# Side-chain substitutions in a minibinder against a GIY-YIG nuclease family protein

The target was a GIY-YIG nuclease family protein from Pseudooceanicola.

Target sequence: MTDMIDFPLDTKADGTLAHAGTSLRFTLLDSLDQLPDHGGLYVLLGSDPEGLKPLAFGATHSLSRLTRGSDFAAALREGFYAVGIAPAPHGAGAQEIVRALGRRHRAPINTRQEALRAIEAAQLPAEVPLAAE

Starting binder sequence: DEGLSPEERRKKERRRLRRKILKVRRQIRQAKISIEIVKEAREVQTKEHAKKSPGAGRTMYAIANIVLKAVKENLPDLQAEHRELMARYEALG

The predicted pose of the binder on its target:
Amino acid sequence: MTDMIDFPLDTKADGTLAHAGTSLRFTLLDSLDQLPDHGGLYVLLGSDPEGLKPLAFGATHSLSRLTRGSDFAAALREGFYAVGIAPAPHGAGAQEIVRALGRRHRAPINTRQEALRAIEAAQLPAEVPLAAE
Amino acid sequence: DEGLSPEERRKKERRRLRRKILKVRRQIRQAKISIEIVKEAREVQTKEHAKKSPGAGRTMYAIANIVLKAVKENLPDLQAEHRELMARYEALG
Repeated sequence: MTDMIDFPLDTKADGTLAHAGTSLRFTLLDSLDQLPDHGGLYVLLGSDPEGLKPLAFGATHSLSRLTRGSDFAAALREGFYAVGIAPAPHGAGAQEIVRALGRRHRAPINTRQEALRAIEAAQLPAEVPLAAE
Repeated sequence: DEGLSPEERRKKERRRLRRKILKVRRQIRQAKISIEIVKEAREVQTKEHAKKSPGAGRTMYAIANIVLKAVKENLPDLQAEHRELMARYEALG
């Protein structure tokens, strides 16, 4: 039997902008060899006595290349246990779904990335010379 | 490109290359950091999982090695892209 895990999505206060279904279902993989060559959404999961916990939500155009990304390295440090995958939605919206999931479920890697992104945006006044890098 | 002088076209292309170069430099820095993170995580997490069973420790070690190999293999490709972009950028200067 293939294991699955559901994560509710945020709805707006008026309740009218829920995505199709109020939850997104991820298929848990038995091993990293099962990561397919197509795009999709992913969740990197840790484990504690209370169960599986999300460390990071993301989207990629190639799930088979997920292990070379910084999310996976961070997840290993945070106690990576399992990976789940889901189909990407049609059209634009994958990053909004990932952001909503990360915020709703307090995934620590997503939270850190949002904070770093905000800090960098506040500190970007002008172009840096290429020689300085 | 229509309506741009050769000089305006050159400056536009240099700005495009600059953005790509900065992105690739960030990716290289992140890959190097990831290598160190994975090396440390491999040591720590193997020991933690081995407390549950020797098999769990071996599984975590194998997973970490798969990740380490993937990150290490990506680094030369990024460095080659960076060299190519820099050469194109300098040729337009």

All structures and effects on binding described here were computed from predictions of the interface, and none was measured.

## 1. R18L+L22E

With R18L+L22E, the predicted association with the target deteriorated sharply. In the starting design, our first baseline, binder Arg18 formed a salt bridge with target Glu127 and a hydrogen bond to the backbone of Val128, while binder Leu22 packed against target Leu130. The variant had no reliable docking position. Leucine cannot make arginine's polar bonds, and glutamate puts a charge beside a hydrophobic partner, so either substitution could have been responsible.

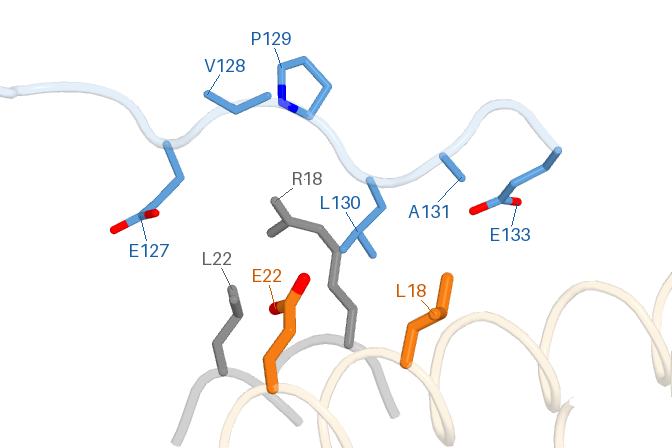
R18L+L22E near target Glu127, Val128 and Leu130, with old side chains gray, new ones orange and target residues blue. Throughout, dashed lines are the polar contacts of just the one model drawn; the text goes by what most predictions agree on, which may be fewer bonds.

## 2. V67Y

In a word, the prediction for V67Y was worse, and by a wide margin. Binder Val67, on helix 2, had nestled against target Thr67, Phe72 and Leu76. With tyrosine there, the binder could not be placed with confidence. This lone substitution suggested that the site suited a compact hydrophobic group and had little room for a large ring.

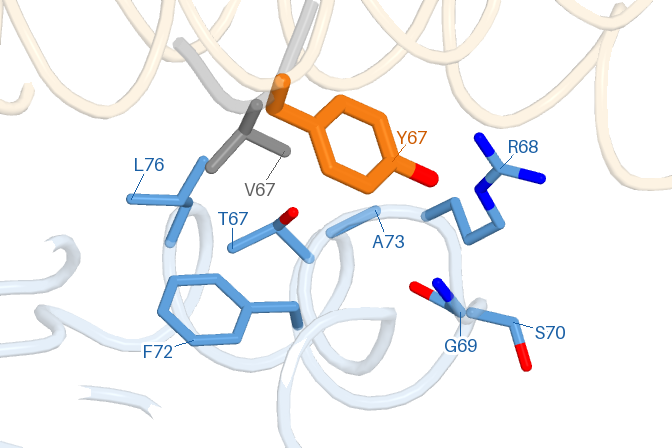
V67Y laid onto the baseline pose, near target Thr67, Phe72 and Leu76.

## 3. R18L+R29N+I37S+A70S

The modelled interaction of the R18L+R29N+I37S+A70S variant lost much strength against the baseline. Besides removing the polar bonds of binder Arg18, it put serines where Ile37 had met target Ala73 and Arg77, and where Ala70 had met target Thr67 and Arg68. Binder Arg29 had only grazed target Glu133. No dependable pose emerged, perhaps because both charge pairing and nonpolar surface were lost.

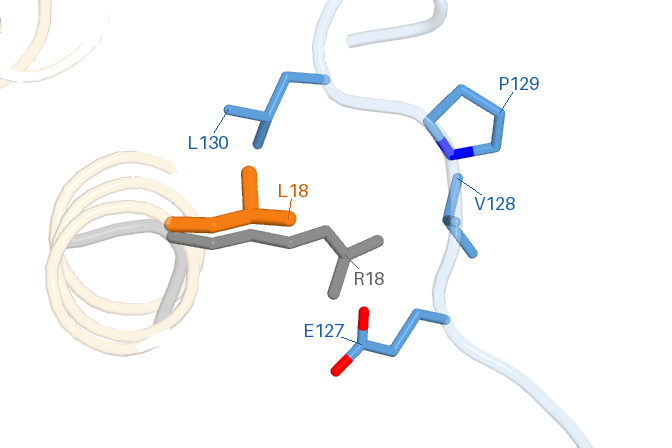
R18L laid onto the baseline pose, near target Glu127, Val128 and Leu130.

## 4. R18H+I21V+Q45A+A70L

For the binder carrying R18H+I21V+Q45A+A70L, predicted association was strongly disfavored relative to the baseline. The substitutions shortened binder Arg18 and Ile21, which both touched target Leu130, and Gln45, which lay at the edge of the interface. They also enlarged binder Ala70 beside target Thr67 and Arg68. Crowding or lost packing was plausible, but without a trustworthy pose no cause could be singled out.

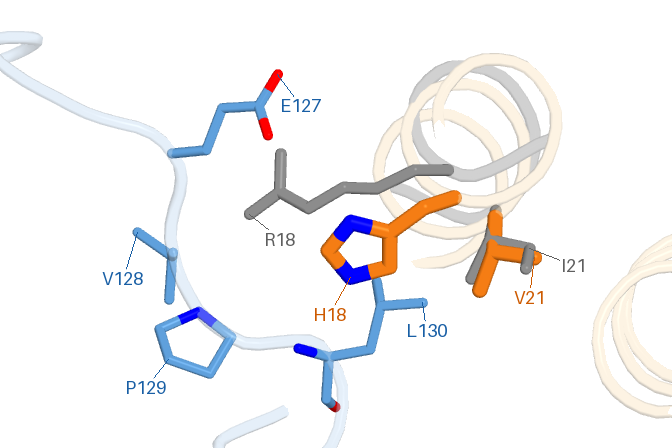
R18H+I21V laid onto the baseline pose, near target residues Glu127 to Leu130.

## 5. L22F+V38L+V67N+A70S

With L22F+V38L+V67N+A70S, computed binding fell steeply. Binder Leu22 had rested on target Leu130 and binder Val38 on target Ala73 and Leu76, and both became bulkier. Binder Val67 and Ala70 became polar, and the docking was left uncertain. Asparagine seemed a poor match for target Phe72 and Leu76, since burying an amide without hydrogen-bond partners is costly, though it was not tested alone.

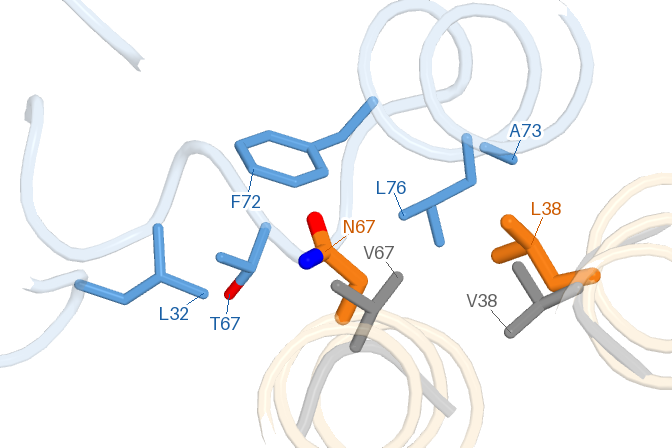
V67N+V38L laid onto the baseline pose, near target Thr67, Phe72, Ala73 and Leu76.

## 6. A64N

The computed verdict on A64N was much worse. Binder Ala64 had only brushed target Leu76, yet asparagine there left no credible pose. So light a contact did not explain so large an effect. The position may have lacked room for a larger polar group, or alanine may have helped keep helix 2 in shape.

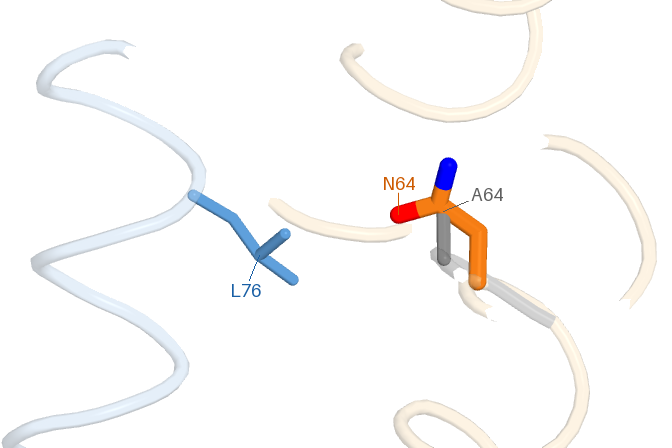
A64N beside target Leu76.

## 7. I21A+L22V+A41L+Y89F

The I21A+L22V+A41L+Y89F variant was predicted to interact far more weakly than the baseline. Binder Ile21, Leu22 and Tyr89 had clustered around target Leu130, and each was trimmed, while binder Ala41 was enlarged against target Leu76. The binder found no well-defined placement. All the new side chains were hydrophobic, a reminder that shape can matter as much as chemical class.

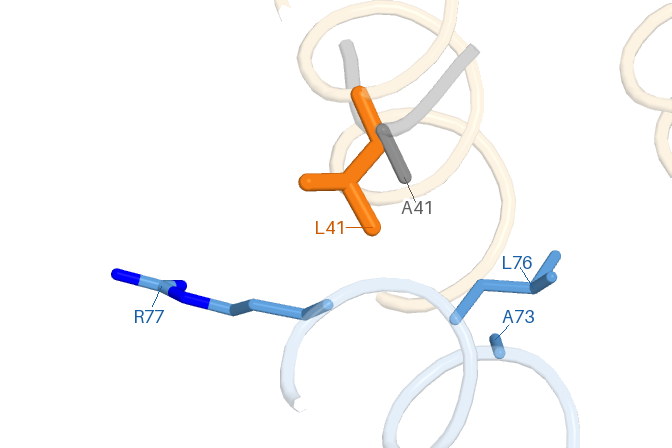
A41L near target Ala73, Leu76 and Arg77.

## 8. G55A+N74H

For G55A+N74H, predicted association was favored over the baseline. Binder Asn74 had both packed against and hydrogen-bonded to target Arg68, whereas histidine kept only the packing. Binder position 55 had no lasting target contact before or after. The contacts therefore did not explain the gain, though alanine may have steadied helix 2, or the histidine ring may have suited the flat end of arginine. Both substitutions entered the baseline.

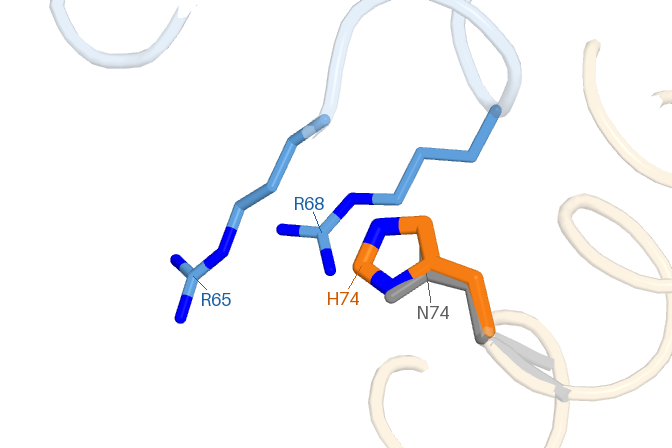
N74H near target Arg65 and Arg68.

## 9. I21K+V38Q+I63S+A70Y

With I21K+V38Q+I63S+A70Y, the modelled association weakened greatly from the new baseline. Charged or polar groups replaced binder Ile21, Val38 and Ile63, which had covered target Leu130, Leu76 and Phe80 respectively. A large ring also replaced binder Ala70 beside target Thr67 and Arg68. No convincing complex resulted, possibly through a combination of lost hydrophobic packing and crowding.

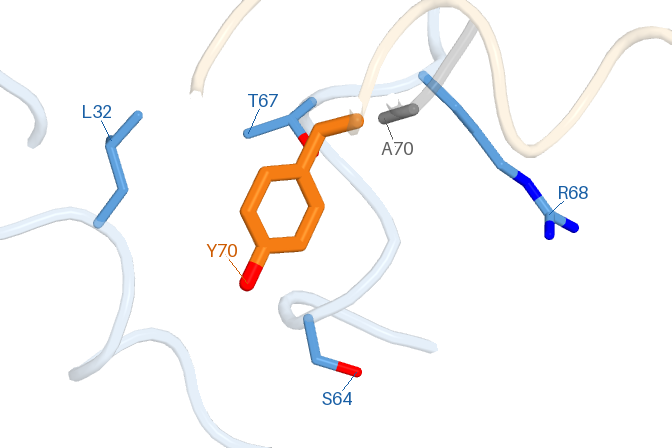
A70Y laid onto the baseline pose, near target Thr67 and Arg68.

## 10. R18I+V38L

Summed up in a word, the prediction for R18I+V38L was worse. Binder Arg18 had bonded to the backbone of target Val128 and touched Leu130, but the variant docked differently, with Ile18 against target Phe72. Binder Leu38 made no consistent contact, where valine had met target Ala73 and Leu76. Losing either set of contacts might have let the binder move, and the baseline was kept.

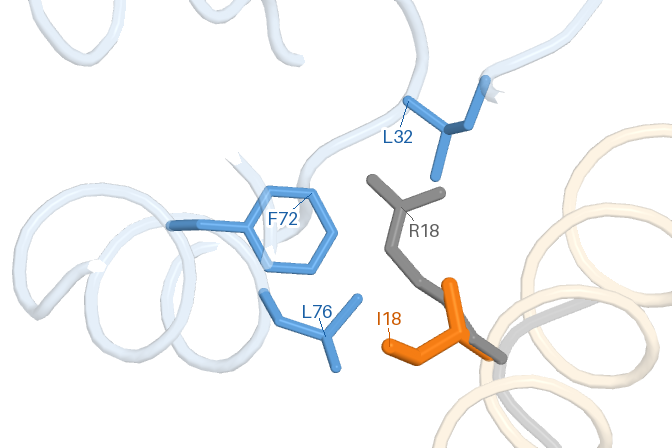
R18I near target Leu32, Phe72 and Leu76, with the old binder laid onto the variant's pose.

## 11. S34D

The predicted interaction of the S34D variant gained strength over the baseline. Binder Ser34, on helix 1, had scarcely reached target Ser70 and Ala73. Aspartate packed against both and formed a hydrogen bond with Ser70. This gain belonged to a single substitution, probably because the longer side chain brought a good hydrogen-bond acceptor within reach. Asp34 was carried forward.

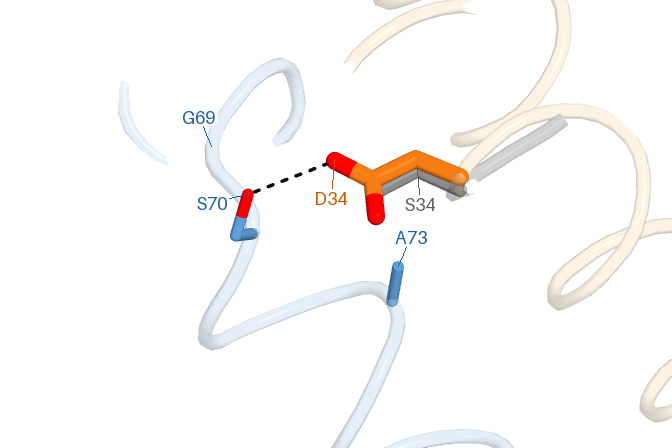
S34D near target Gly69, Ser70 and Ala73.

## 12. R88Q

For the binder carrying R88Q, computed association was on par with the baseline. Neither arginine nor glutamine at this helix 2 position made sustained contact with the target, so the positive charge appeared dispensable. The substitution was not adopted.

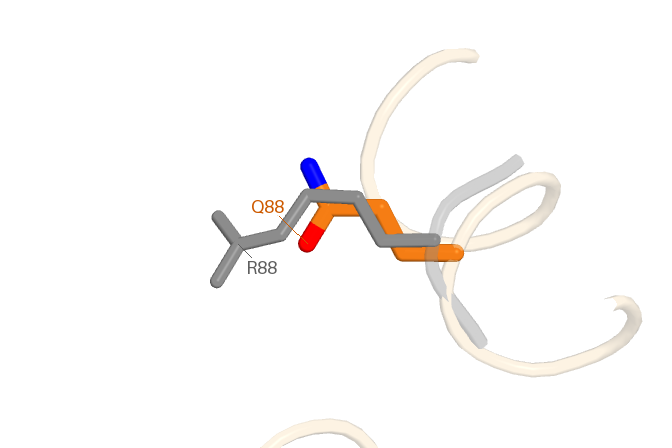
R88Q, with no target residue close enough to be drawn.

## 13. Q45H+V71T

With Q45H+V71T, predicted binding deteriorated markedly. In the current baseline, binder Gln45 hydrogen-bonded to the backbone of target Arg77, while histidine bonded to the backbone of Leu76 instead. Binder Val71 had packed against target Arg68, but threonine only skimmed Thr67 and Arg68. Threonine swaps one of valine's methyl groups for a hydroxyl, which may have loosened that packing, although the shifted hydrogen bond could also have contributed.

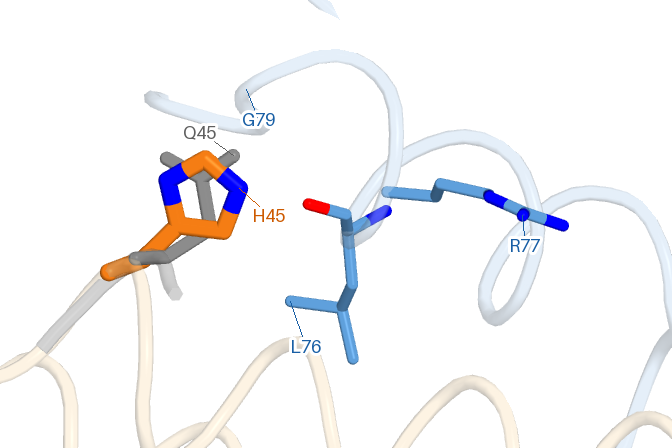
Q45H near target Leu76, Arg77 and Gly79.

## 14. R18H+I66T

The one-word prediction for R18H+I66T was neutral. Binder His18 replaced arginine's salt bridge to target Glu127 with a hydrogen bond, and kept both the bond to the Val128 backbone and the packing on Leu130. Binder position 66 stayed in faint contact with target Leu32. Elsewhere, binder Arg25 lost a salt bridge to target Glu133. Hydrogen bonding thus seemed able to stand in for charge pairing at position 18, but the baseline did not change.

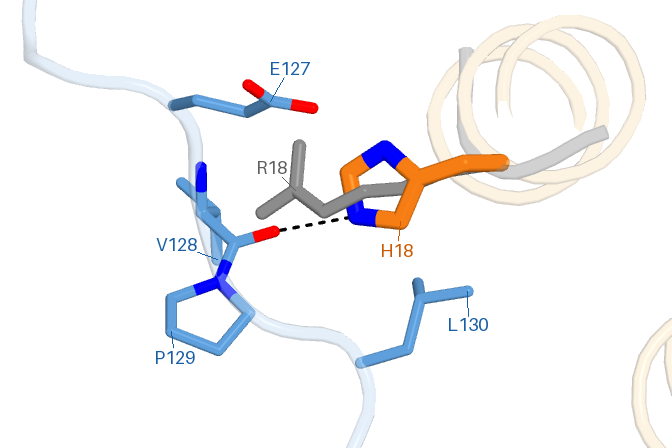
R18H near target Glu127, Val128 and Leu130.

## 15. R18H+E40I

The R18H+E40I variant lost a great deal of predicted strength against the baseline. This time binder His18 only packed on target Leu130, without polar bonds to Glu127 or Val128. Binder Glu40 had lightly touched target Arg77, and isoleucine lost that contact. Since histidine was tolerated in variant 14, suspicion fell on E40I, which may have removed a charge attraction to Arg77. The variants also differed at position 66, however, so this remained an inference.

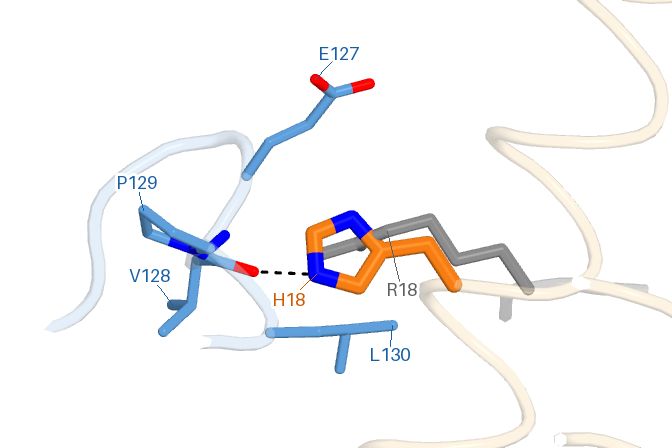
R18H near target residues Glu127 to Leu130.

## 16. D34P+I37A+A41V+I66T

For D34P+I37A+A41V+I66T, modelled association was heavily disfavored relative to the baseline. The binder moved to another surface, giving up the bond from its Asp34 to target Ser70. Binder position 37 left target Ala73 and Arg77 for Thr111 and Arg112, position 41 left Leu76 for Ala115, Leu116 and Ile119, and position 66 lost touch with Leu32. Proline tends to disrupt helices and may have distorted helix 1, though the other substitutions could have shared the blame.

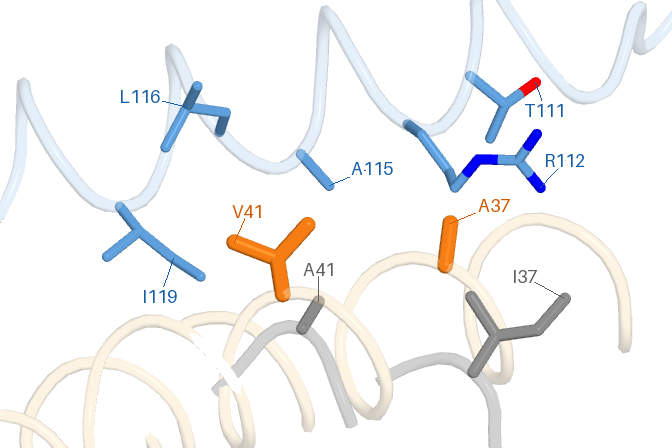
A41V+I37A near target Thr111, Arg112, Ala115, Leu116 and Ile119, with the old binder laid onto the variant's pose.

## 17. E40Q+I63R+I66Y+V71I

With E40Q+I63R+I66Y+V71I, the predicted association declined. Binder Arg63 kept isoleucine's contact with target Phe80, reached Leu32 and bonded to the backbone of Tyr81. Binder Tyr66 spread from target Leu32 onto Asp33 and Thr67. Binder Ile71 still packed on target Arg68, to which binder His74 gained a hydrogen bond, while Gln40 lost the light contact with target Arg77. The added contacts did not explain the decline. Possible costs included placing a charge among hydrophobic residues and, as in variant 15, removing Glu40.

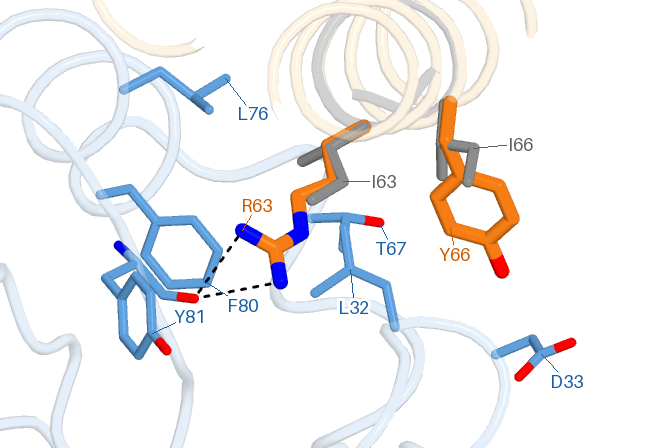
I63R+I66Y near target Leu32, Asp33, Thr67, Phe80 and Tyr81.

## 18. R42K+H49F+M60F+I63T

The prediction for R42K+H49F+M60F+I63T was better. Binder Phe49 packed against target Gly79, where histidine had made no stable contact, and binder Gln45 also settled against Gly79. Binder Phe60 packed on target Leu76, which methionine had only grazed. Binder Thr63 retained the contact with target Phe80, and position 42 still had no steady partner. The new rings plausibly improved the nonpolar fit, although no substitution was tested alone. All four were kept.

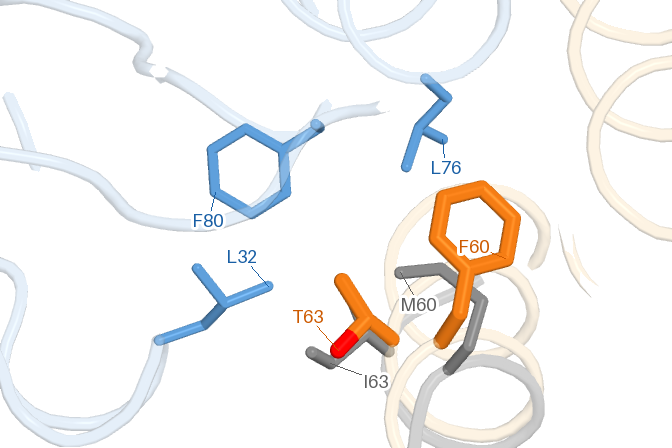
I63T+M60F near target Leu32, Leu76 and Phe80.

## The best design and what the target favored

Variant 18 was the best design overall, with a confidently modelled interface and far better predicted binding than the start. It carried S34D+R42K+H49F+G55A+M60F+I63T+N74H.

Final binder sequence: DEGLSPEERRKKERRRLRRKILKVRRQIRQAKIDIEIVKEAKEVQTKEFAKKSPAAGRTFYATANIVLKAVKEHLPDLQAEHRELMARYEALG

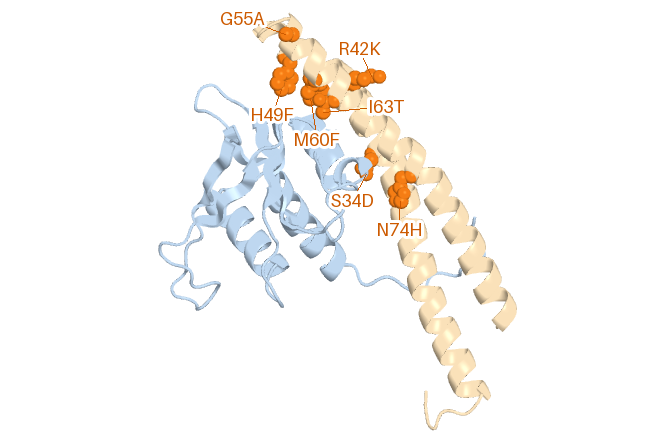
The final complex, with the target pale blue, the binder pale orange and side chains that differ from the start as orange spheres.

The predictions favored close nonpolar packing on the target surface around Phe72, Ala73 and Leu76, supplied by binder Ile37, Val38, Ala41 and Val67. At its edge, the best design placed aromatic rings at binder positions 49 and 60, against target Gly79 and Leu76, and threonine at 63 against target Phe80. Binder Ala70, Val71 and His74 lined target Arg68, while binder Ile21, Leu22, Arg25 and Tyr89 gathered around target Leu130.

Among polar contacts, the clearest predicted benefit came from binder Asp34 reaching target Ser70. The predictions also appeared to favor a side chain at binder position 18 that could bond to target Glu127 and the Val128 backbone. Keeping binder Gln45 and Glu40 near target Arg77 looked prudent, on less direct evidence.

The clearest things to avoid were tyrosine at binder position 67 and asparagine at 64, each strongly disfavored on its own. Combined substitutions also argued, more tentatively, against a purely hydrophobic residue at 18, extra bulk at 38, 41 or 70, proline at 34, and trimming or charging the hydrophobic side chains around target Leu130.